Side-chain swaps in a minibinder against L(+)-tartrate dehydratase subunit alpha

The target was the alpha subunit of bacterial L(+)-tartrate dehydratase, with the sequence: MTTADLDTHDAQPGTVAGARQSAGSLAELTDVVARFTALISRRLPDDVTARLKELAEEETNPMATMIYQTMERNQLLAEDLKRPSCQDTGLVQIFVNVGSRFPHTEGLAEALKEAVAQATRLAPLRHNTVETFDEVNTGTNVGSKSPWIYWNVVEGSDELTLHVYLAGGGCTLPGQGRTLMPGEGYEAAMEFVLDVMTSYGLNACPPLLVGVGIGSSIDAAAFMSKLALMRPVGSHSAHPKVAELETALREAIDSIGLGPQGLGGSRSTMGVAIENAARHPSVLSVAVNTGCWSHRRGTIRFDRDLGYELVTHQGVRL

The starting design was a 64-residue minibinder: MFIIIDEQFSDDMEQGFRLIRGRRINIRRGNIKVAEEFRERARELLERSLEAGFENAQLLIDVL

This is the structural model for those sequences.
Amino acid sequence: MTTADLDTHDAQPGTVAGARQSAGSLAELTDVVARFTALISRRLPDDVTARLKELAEEETNPMATMIYQTMERNQLLAEDLKRPSCQDTGLVQIFVNVGSRFPHTEGLAEALKEAVAQATRLAPLRHNTVETFDEVNTGTNVGSKSPWIYWNVVEGSDELTLHVYLAGGGCTLPGQGRTLMPGEGYEAAMEFVLDVMTSYGLNACPPLLVGVGIGSSIDAAAFMSKLALMRPVGSHSAHPKVAELETALREAIDSIGLGPQGLGGSRSTMGVAIENAARHPSVLSVAVNTGCWSHRRGTIRFDRDLGYELVTHQGVRL
Amino acid sequence: MFIIIDEQFSDDMEQGFRLIRGRRINIRRGNIKVAEEFRERARELLERSLEAGFENAQLLIDVL
């Protein structure tokens, strides 16, 4: 029925009711995603901000406390000056959860690529896309299969959810994967993760968010380890055995003693998230990826009419 | 890693901070001689910064 049209009393069409904002069209969705990408380059998601505050409050080492205070000042200045919070604004990656009944799929991939090019000018973002082998910077953060877009279809949904992630070089360097035989056991998988954190965790900037993928094959495990970084900080798997491992790994990684910015301190992680999948009976693949304390991810959800909500940055008007 | 031209951080403090992290990386990798060289250089820079009035340099010196 046309009741929604009859209820609009504002002389300006397209007025967004309540906290909801609207893109209205695919071209406007491009602009919205570009502005959101610029926002996440300056402002941490709400859950990361809250977690960093918690870690700072429980810190007892005076040097580590100073580092947390510097992180807070950095974020305030980035927002105030409208400048990205890190000189390495990262390589853009996008996770797309597109509902099977979402009507605006034609042209969506191109809209997202254009949004990244627009965000590169708007934020601004550093030019972090170099063509492999040719060694030519594209100047737009768009290039061969970049931004990398991970597509997932959500059966029965009419919504579109995007995770936009700015992957810094430092937090990408610890990324590792390994294929084990199941007879080696889950303990060997956890030891692999710990070995990676011990050897390479300081290539990133602690406190880290640690994403782990377990199962399927090495390619899917690597993807799951990145997907795990998109979860709310502090969340746990619904699978009780996985949730137990998330806690155990967090405690083990904290005991390494990396500390904020790697200088020592009480905590080394913001959290550990594990994503798991079924696997072939002869194979147990495990992969790990990290997010730095400046975990520049954002989640935006569009309804079928392109109204949208900033899931990770509530209260912000783009 | 910080965008701030923060008046609480001198250039010497920033370089000292990076050397402290480099020292910890090299210790974990068994490169003890390099780690000691980083410690010595970090101390020099941080002490210079402390003398220039950046009092928080002492917090970084304390972890050398």
């Amino acid at each position: 029925m046309t009741t929604a049209d009859l209820d609009t009393h504002d002389a300006q069409p397209g007025t967004v009711a309540g906290a909801r904002q609207s893109a209205g069209s695919l071209a406007e969705l491009t602009d919205v995603v570009a502005r959101f990408t610029a926002l996440i380059s300056r402002r941490l998601p709400d859950d990361v901000t809250a977690r960093l505050k918690e870690l700072a409050e429980e810190e007892t080492n005076p040097m580590a406390t100073m580092i947390y205070q510097t992180m807070e000042r950095n974020q305030l200045l980035a927002e105030d000056l409208k400048r990205p919070s890190c000189q390495d604004t990262g390589l853009v990656q996008i996770f797309v959860n597109v509902g099977s009944r979402f009507p605006h799929t034609e042209g969506l991939a191109e809209a997202l690529k254009e949004a990244v090019a627009q965000a590169t000018r708007l934020a601004p973002l550093r030019h972090n896309t170099v063509e492999t082998f040719d060694e030519v910077n594209t100047g737009t953060n768009v290039g061969s299969k970049s931004p990398w877009i991970y597509w997932n279809v959500v059966e029965g949904s009419d919504e579109l959810t995007l995770h936009v992630y700015l992957a810094g070089g430092g937090c990408t360097l610890p990324g590792q994967g390994r294929t084990l035989m199941p007879g080696e056991g889950y303990e060997a998988a956890m030891e692999f993760v710990l070995d990676v954190m011990t050897s390479y965790g300081l290539n990133a900037c602690p406190p880290l968010l640690v994403g782990v993928g377990i199962g399927s094959s090495i390619d899917a495990a690597a993807f799951m380890s990145k997907l795990a970084l998109m979860r709310p900080v502090g969340s746990h798997s619904a699978h009780p055995k996985v949730a137990e491992l998330e806690t155990a790994l967090r405690e083990a990684i904290d005991s390494i003693g990396l500390g904020p910015q790697g200088l020592g301190g009480s905590r080394s992680t913001m959290g550990v998230a594990i994503e798991n999948a079924a696997r072939h009976p002869s194979v147990l693949s495990v992969a790990v990826n990290t997010g730095c304390w400046s975990h520049r991810r954002g989640t935006i959800r569009f309804d079928r009419d392109l109204g949208y909500e900033l899931v990770t940055h509530q209260g912000v008007r783009l | 890693m910080f965008i701030i031209i923060d008046e609480q951080f001198s250039d010497d403090m920033e370089q000292g901070f990076r050397l402290i992290r480099g020292r910890r990386i090299n210790i974990r990798r068994g490169n003890i001689k390099v780690a000691e060289e980083f410690r010595e250089r970090a101390r020099e820079l941080l002490e210079r910064s402390l003398e220039a009035g950046f009092e928080n340099a002492q917090l970084l010196i304390d972890v050398l």

The site combined a largely nonpolar helical face of the target, from P62 to A78, with loops around S85 and L263. The binder's N-terminal loop lay along target T70 to C86, and its third helix covered target P62, M63 and M66. Its first helix reached target L202 and L263, with arginines hydrogen bonding to nearby target backbone. All structures and binding effects described here were computed, and however plausible, none was measured. Each candidate was made from the working design, the most favorable sequence up to that point, and compared with it. Swaps always refer to binder residues.

1. With the starting design as the baseline, F9S, R29T and L60M together sharply lowered predicted affinity. Binder F9, in the loop, had rested against target T70, R29 in the first helix had hydrogen bonded to the backbone of target S199, and L60 in the third helix had covered target M63 and M66. The candidate could not be placed reliably, so its contacts were unknown. Losing an aromatic ring and a long hydrogen-bond donor may both have mattered, but no single swap could be blamed, and none was kept.

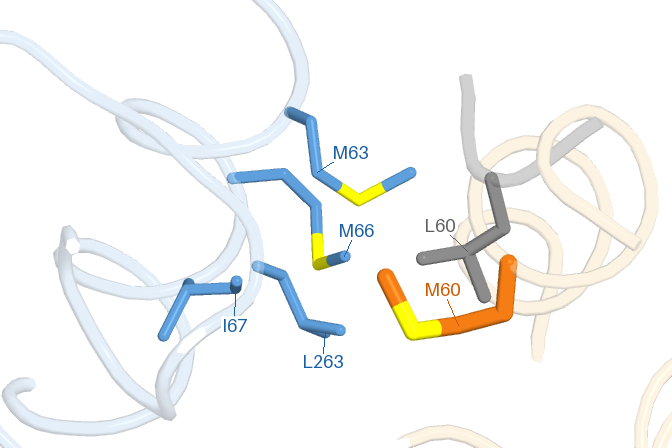
The L60M swap near target M63, M66, I67 and L263, with the old side chain in gray, the new one in orange and target residues in blue. Each close-up shows one of several predicted models, with close polar atoms joined by dashes; the text follows the consensus of the predictions, so the two can differ.

2. I4Y was flagged as probably binding more tightly than the working design in the model. Isoleucine at this loop position had touched target R73, N74 and L77. Tyrosine left R73, kept N74 and L77, reached target A78 and L81, and made a main-chain hydrogen bond to N74, while binder I3 lost contact with A78. The larger ring probably covered this nonpolar stretch of helix more fully. The swap was carried forward.

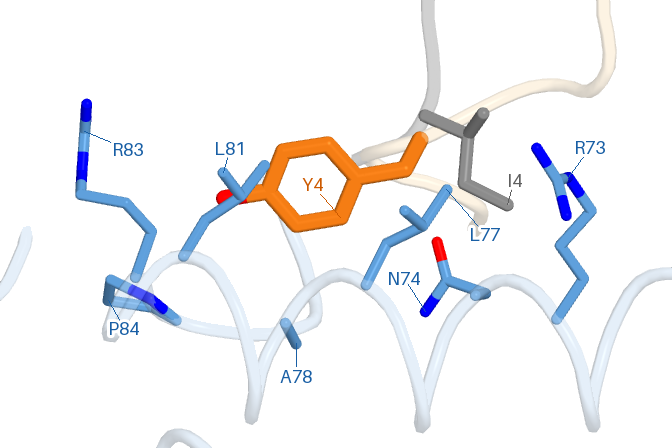
The I4Y swap beside target N74, L77, A78, L81 and P84.

3. Our model suggested that I20A enhanced recognition of the target. Isoleucine in the first helix had leaned on target L263, which alanine only grazed. Binder R21 now lay against L263 and binder Y4 gained a hydrogen bond to the backbone of target P84, although binder R24 lost its bond to the backbone of target L258. A smaller side chain may have let its neighbors settle more favorably. A20 joined the working design.

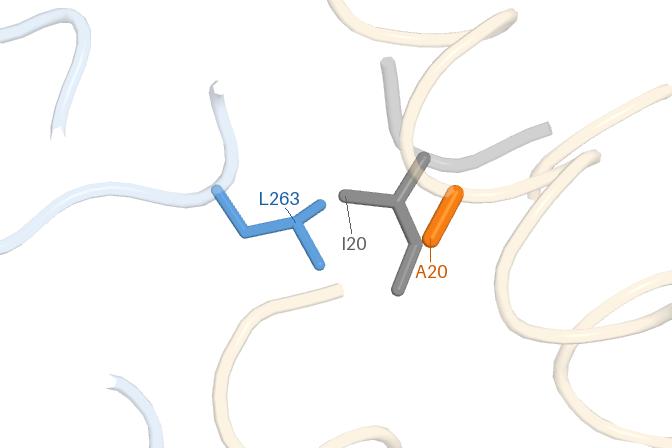
The I20A swap next to target L263.

4. The computed verdict on Q8I was essentially unchanged binding. Glutamine in the binder's loop had hydrogen bonded to target T70, whereas isoleucine lay against target T70 and R73. A polar contact seemed to have been traded for a nonpolar one of similar worth, and the working design retained Q8.

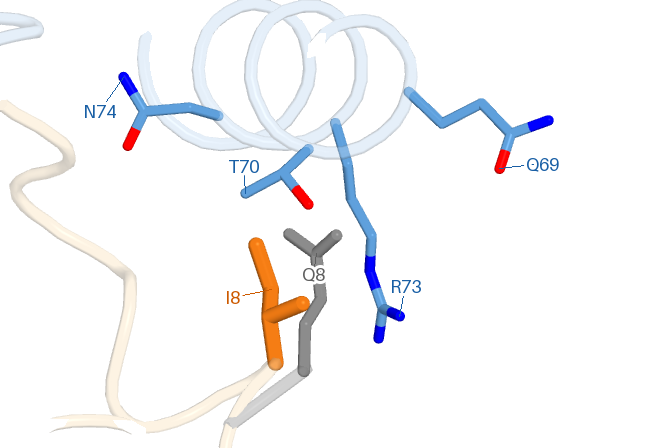
The Q8I swap beside target T70 and R73.

5. The R21W variant was set against the working design, and its predicted binding was far inferior. From the first helix, arginine had hydrogen bonded to the backbone of target L202, A204 and Q261 and rested against Q261 and L263. Tryptophan touched target C205 and Q261 and kept the Q261 backbone bond, but lost the others. A rigid ring with a single donor probably could not replace a guanidinium group, which can reach several backbone carbonyls at once. R21 was retained.

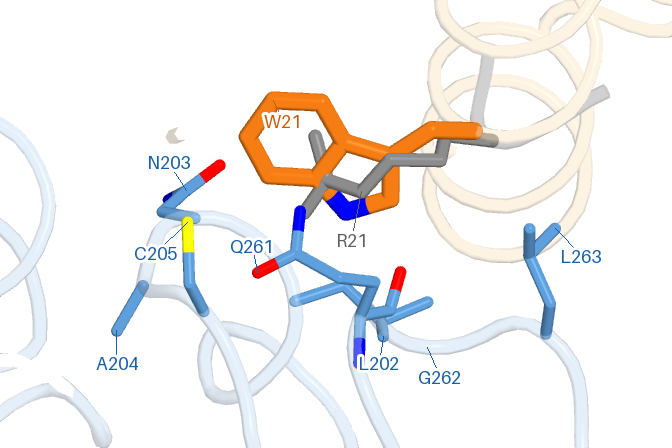
The R21W swap among target L202, A204, C205, Q261 and L263.

6. Y4M, A20P and V63A were computed together, and the outcome was strongly negative for binding. Binder Y4 had spanned target N74 to L81 and bonded to the P84 backbone, A20 had grazed target L263, and V63 in the third helix had met target M63. No dependable bound arrangement emerged. Methionine lacks tyrosine's ring and hydroxyl, proline tends to break helices, and alanine offers less surface than valine, so any of them could have contributed. All were discarded.

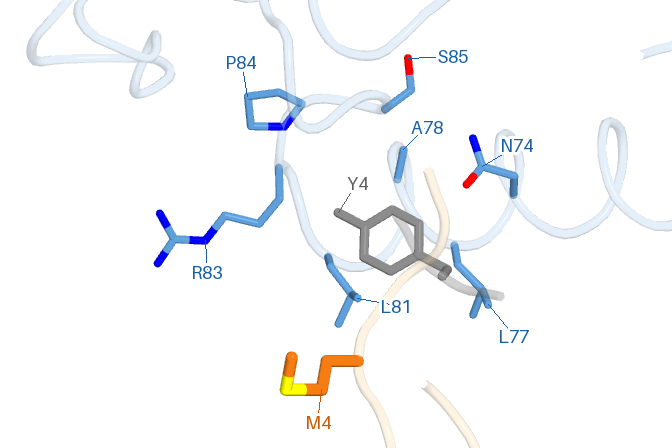
The Y4M swap, with the variant laid onto the earlier design's pose, near target N74, L77, A78, L81 and P84.

7. Relative to the working design, Q8F, R18F and A20I lowered predicted affinity. Phenylalanine at loop position 8 gave up the hydrogen bond to target T70 and lay against target R73, while position 18 stayed clear of the target. I20 regained its contact with target L263, and binder R24 its bond to the target L258 backbone. The decline agreed with the earlier preference for alanine at position 20, though either phenylalanine could have shared the cost. The candidate was dropped.

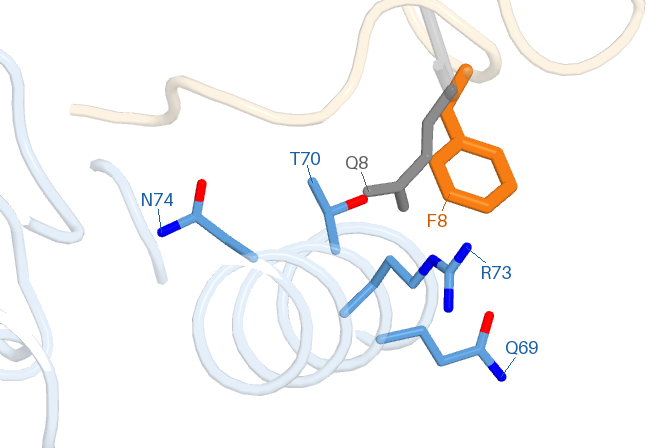
The Q8F swap beside target T70, R73 and N74.

8. F2V with A20L was flagged as probably much looser in modelled binding. Binder F2, in the loop, had nestled among target I67, T70, M71, Q261 and W293, but valine touched only target Q87. Binder M1 picked up target C86 and C205, and binder Y4 met target S85, suggesting that the N-terminus had shifted. L20, like alanine, hardly reached target L263. The vacated pocket was the likelier cause, although F2V was not tested alone. Neither swap was adopted.

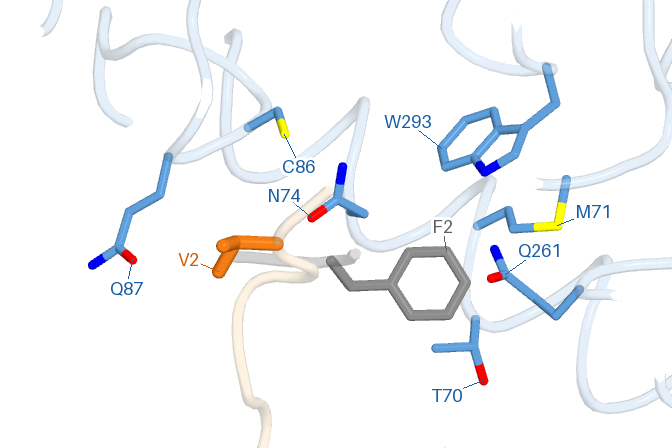
The F2V swap with target T70, M71, Q87, Q261 and W293.

9. Our model suggested that R28Y did not appreciably affect recognition. Arginine in the first helix had bonded to the backbone of target I256 and touched target L258. Tyrosine preserved both interactions and added nonpolar contact with target L202 and I256. Either long, hydrogen-bonding side chain apparently suited the position, and the extra contact brought no evident gain. R28 remained.

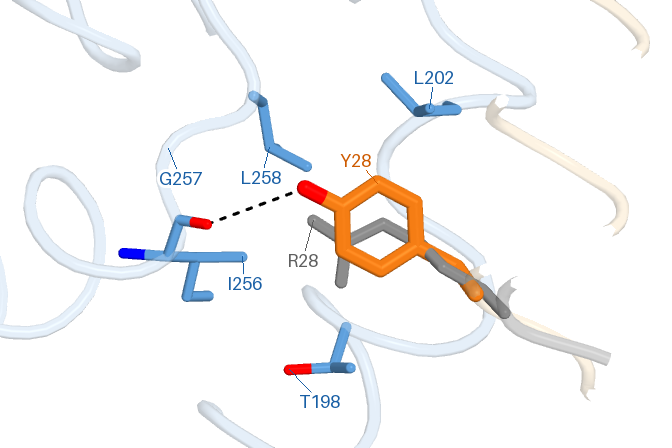
The R28Y swap beside target L202, I256 and L258.

10. The computed verdict on M1K, R21T and R24I was greatly reduced binding. At the N-terminus, methionine had brushed target S85, C86 and C205, and lysine settled against C205. T21 lost the arginine's backbone bonds and only skimmed target Q261 and L263. I24 met target L202 instead of bonding to the backbone of target G257 and G262. Binder R28 also lost its bond to target I256, and binder V63 its contact with target M63. The short, branched replacements probably could not reach the target's loop backbone, but the effects were not separable, and the candidate was rejected.

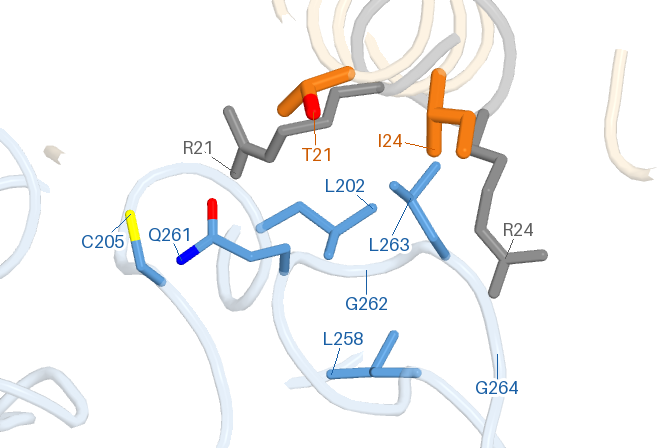
The R24I and R21T swaps near target L202, Q261, G262 and L263.

11. The variant carrying F9I, F17Y and R24N was set against the working design, and its predicted binding was markedly inferior. F9, by then resting on target M66, became an isoleucine that scarcely reached target T70. In the first helix, Y17 stayed against target Q261 and L263 and hydrogen bonded to Q261, but lost target I67. N24 kept the bond to the target G262 backbone, without arginine's bond to G257 or its contact with L263. The new polar contact apparently did not offset these losses, and none of the swaps was kept.

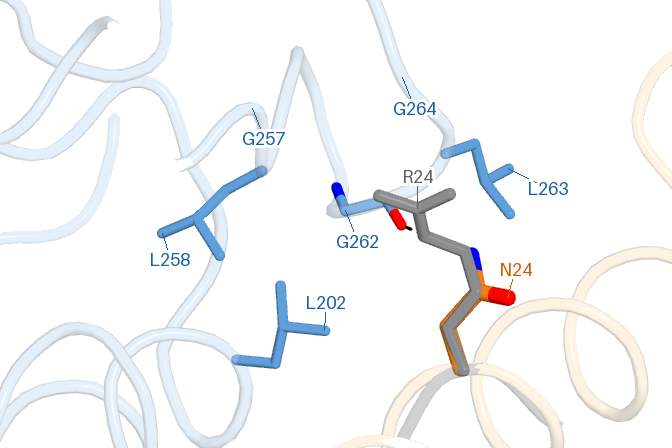
The R24N swap near target G257, G262 and L263.

12. R21N was computed alone, and the outcome was strongly negative for binding. Arginine had tied the first helix to the backbone of target L202, A204 and Q261, whereas the asparagine candidate had no trustworthy position on the target. Asparagine can donate hydrogen bonds, but it is uncharged and was probably too short to bridge these loops. R21 stayed.

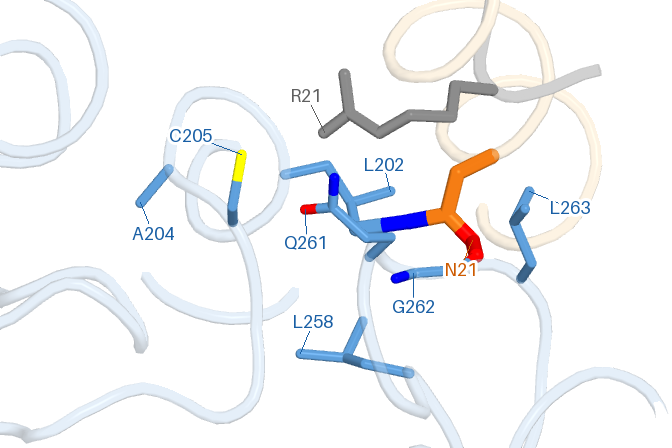
The R21N swap near target L202, A204, Q261 and L263.

13. With the working design as the baseline, I3E, Q8I and F38Y raised predicted affinity. In the loop, E3 kept isoleucine's main-chain bond to target N74 and its contacts with target S85, C86 and Q87, and added a main-chain bond with S85 and a bond to the Q87 backbone. I8 again exchanged the target T70 hydrogen bond for contact with T70 and R73, and position 38, in the second helix, remained off the interface. Binder E7 gained target L77, while binder Y4 lost some contact with N74. Since Q8I alone had been neutral, the bonds at E3 offered a plausible but unproven explanation. All three swaps were carried forward.

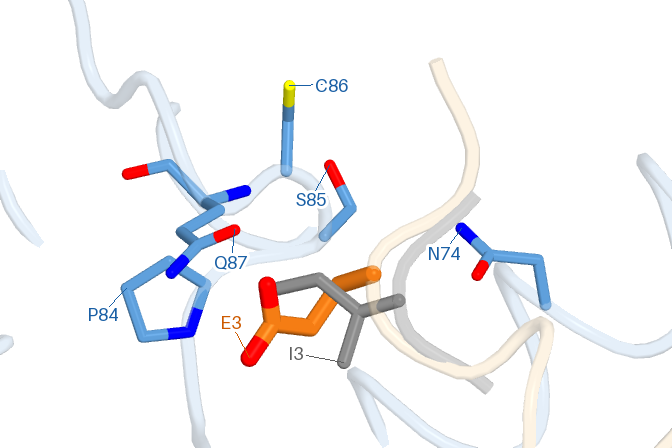
The I3E swap beside target N74, S85, C86 and Q87.

14. E14A with R23Y was flagged as probably tighter in modelled binding. Neither first-helix position held a lasting contact with the target before or after, and the only gain was binder I8 reaching target N74. Alanine may have stabilized the helix, but the contacts did not explain the result or distinguish the swaps. Both entered the working design.

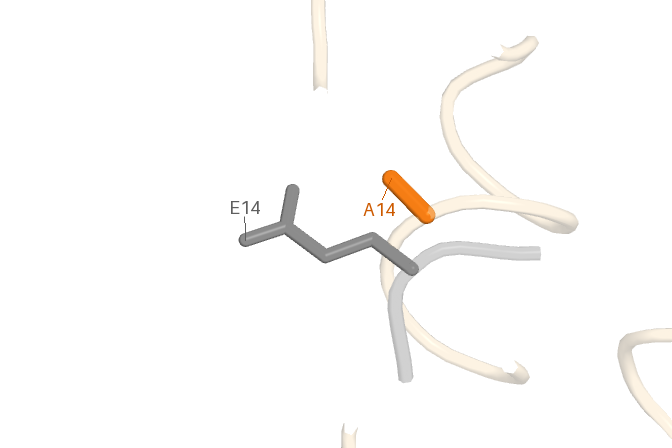
The E14A swap, with no target residue close enough to be drawn.

15. Our model suggested that R18Q left recognition much as it was. Neither arginine nor glutamine at this first-helix position engaged the target, so the charge there appeared to matter little. The working design kept R18.

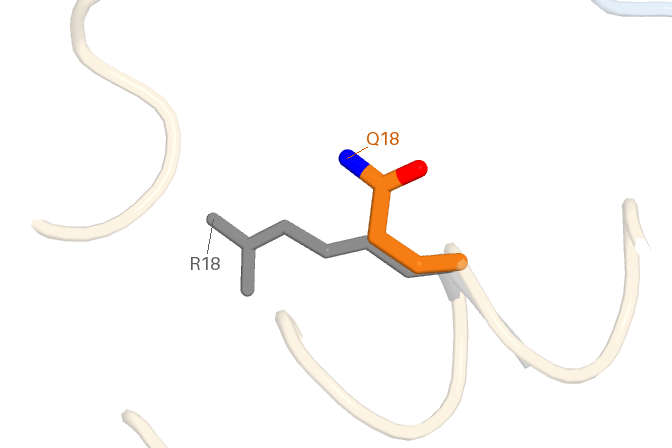
The R18Q swap, with no target residue near enough to show.

16. The computed verdict on L19A and I27E was little change in binding. Both first-helix positions lay off the interface before and after, which probably explained why these hydrophobic side chains could be given up together. Neither swap was taken up.

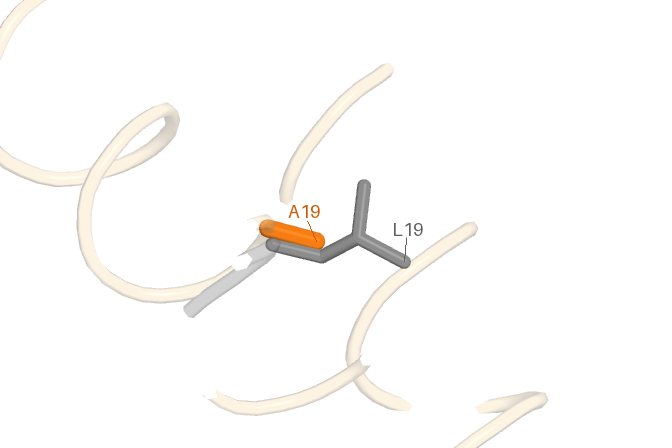
The L19A swap, with no target residue within drawing range.

17. The R21Q variant was set against the working design, and its predicted binding was inferior. Glutamine kept the hydrogen bonds to target Q261 and its backbone, and the contact with target L263, but lost those to the backbone of target L202 and A204. The penalty was milder than with tryptophan or asparagine, perhaps because a flexible polar side chain of intermediate length preserved more of arginine's role. R21 was retained.

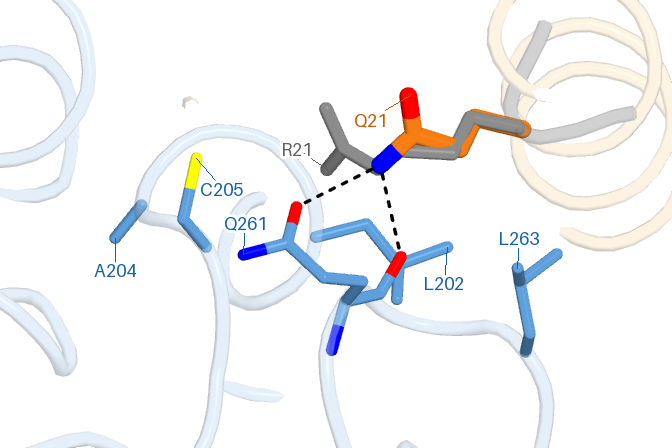
The R21Q swap among target L202, A204, Q261 and L263.

The best design overall was candidate 14, which carried I3E, I4Y, Q8I, E14A, I20A, R23Y and F38Y. It had a confidently modelled interface and far better predicted binding than the start. Its sequence was: MFEYIDEIFSDDMAQGFRLARGYRINIRRGNIKVAEEYRERARELLERSLEAGFENAQLLIDVL

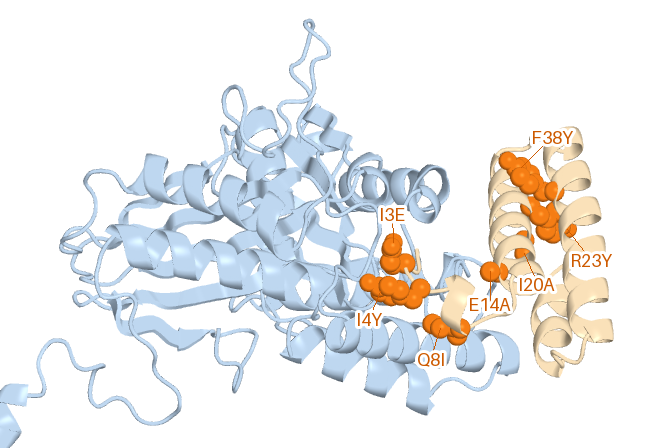
The final complex, with the target in pale blue, the binder in pale orange and side chains that differ from the start as orange spheres.

The predictions favored a binder with aromatic anchors in its N-terminal loop: tyrosine at position 4 across target L77, A78 and L81 and, on less direct evidence, phenylalanine at position 2 among target T70, M71 and W293. Glutamate at position 3 fitted along target S85 to Q87, while position 8 accepted glutamine or isoleucine. In the first helix, the clearest preferences were arginine at position 21, bridging the backbone of target L202, A204 and Q261, and a small residue at position 20. Position 28 accepted arginine or tyrosine. Binder F9, F17, R24, R29, L59, L60 and V63 also lined the interface, the last three against target M63 and M66, but their individual worth was not established. The models argued against replacing R21, restoring bulk at position 20 and, more tentatively, shrinking F2, Y4, F9 or R24.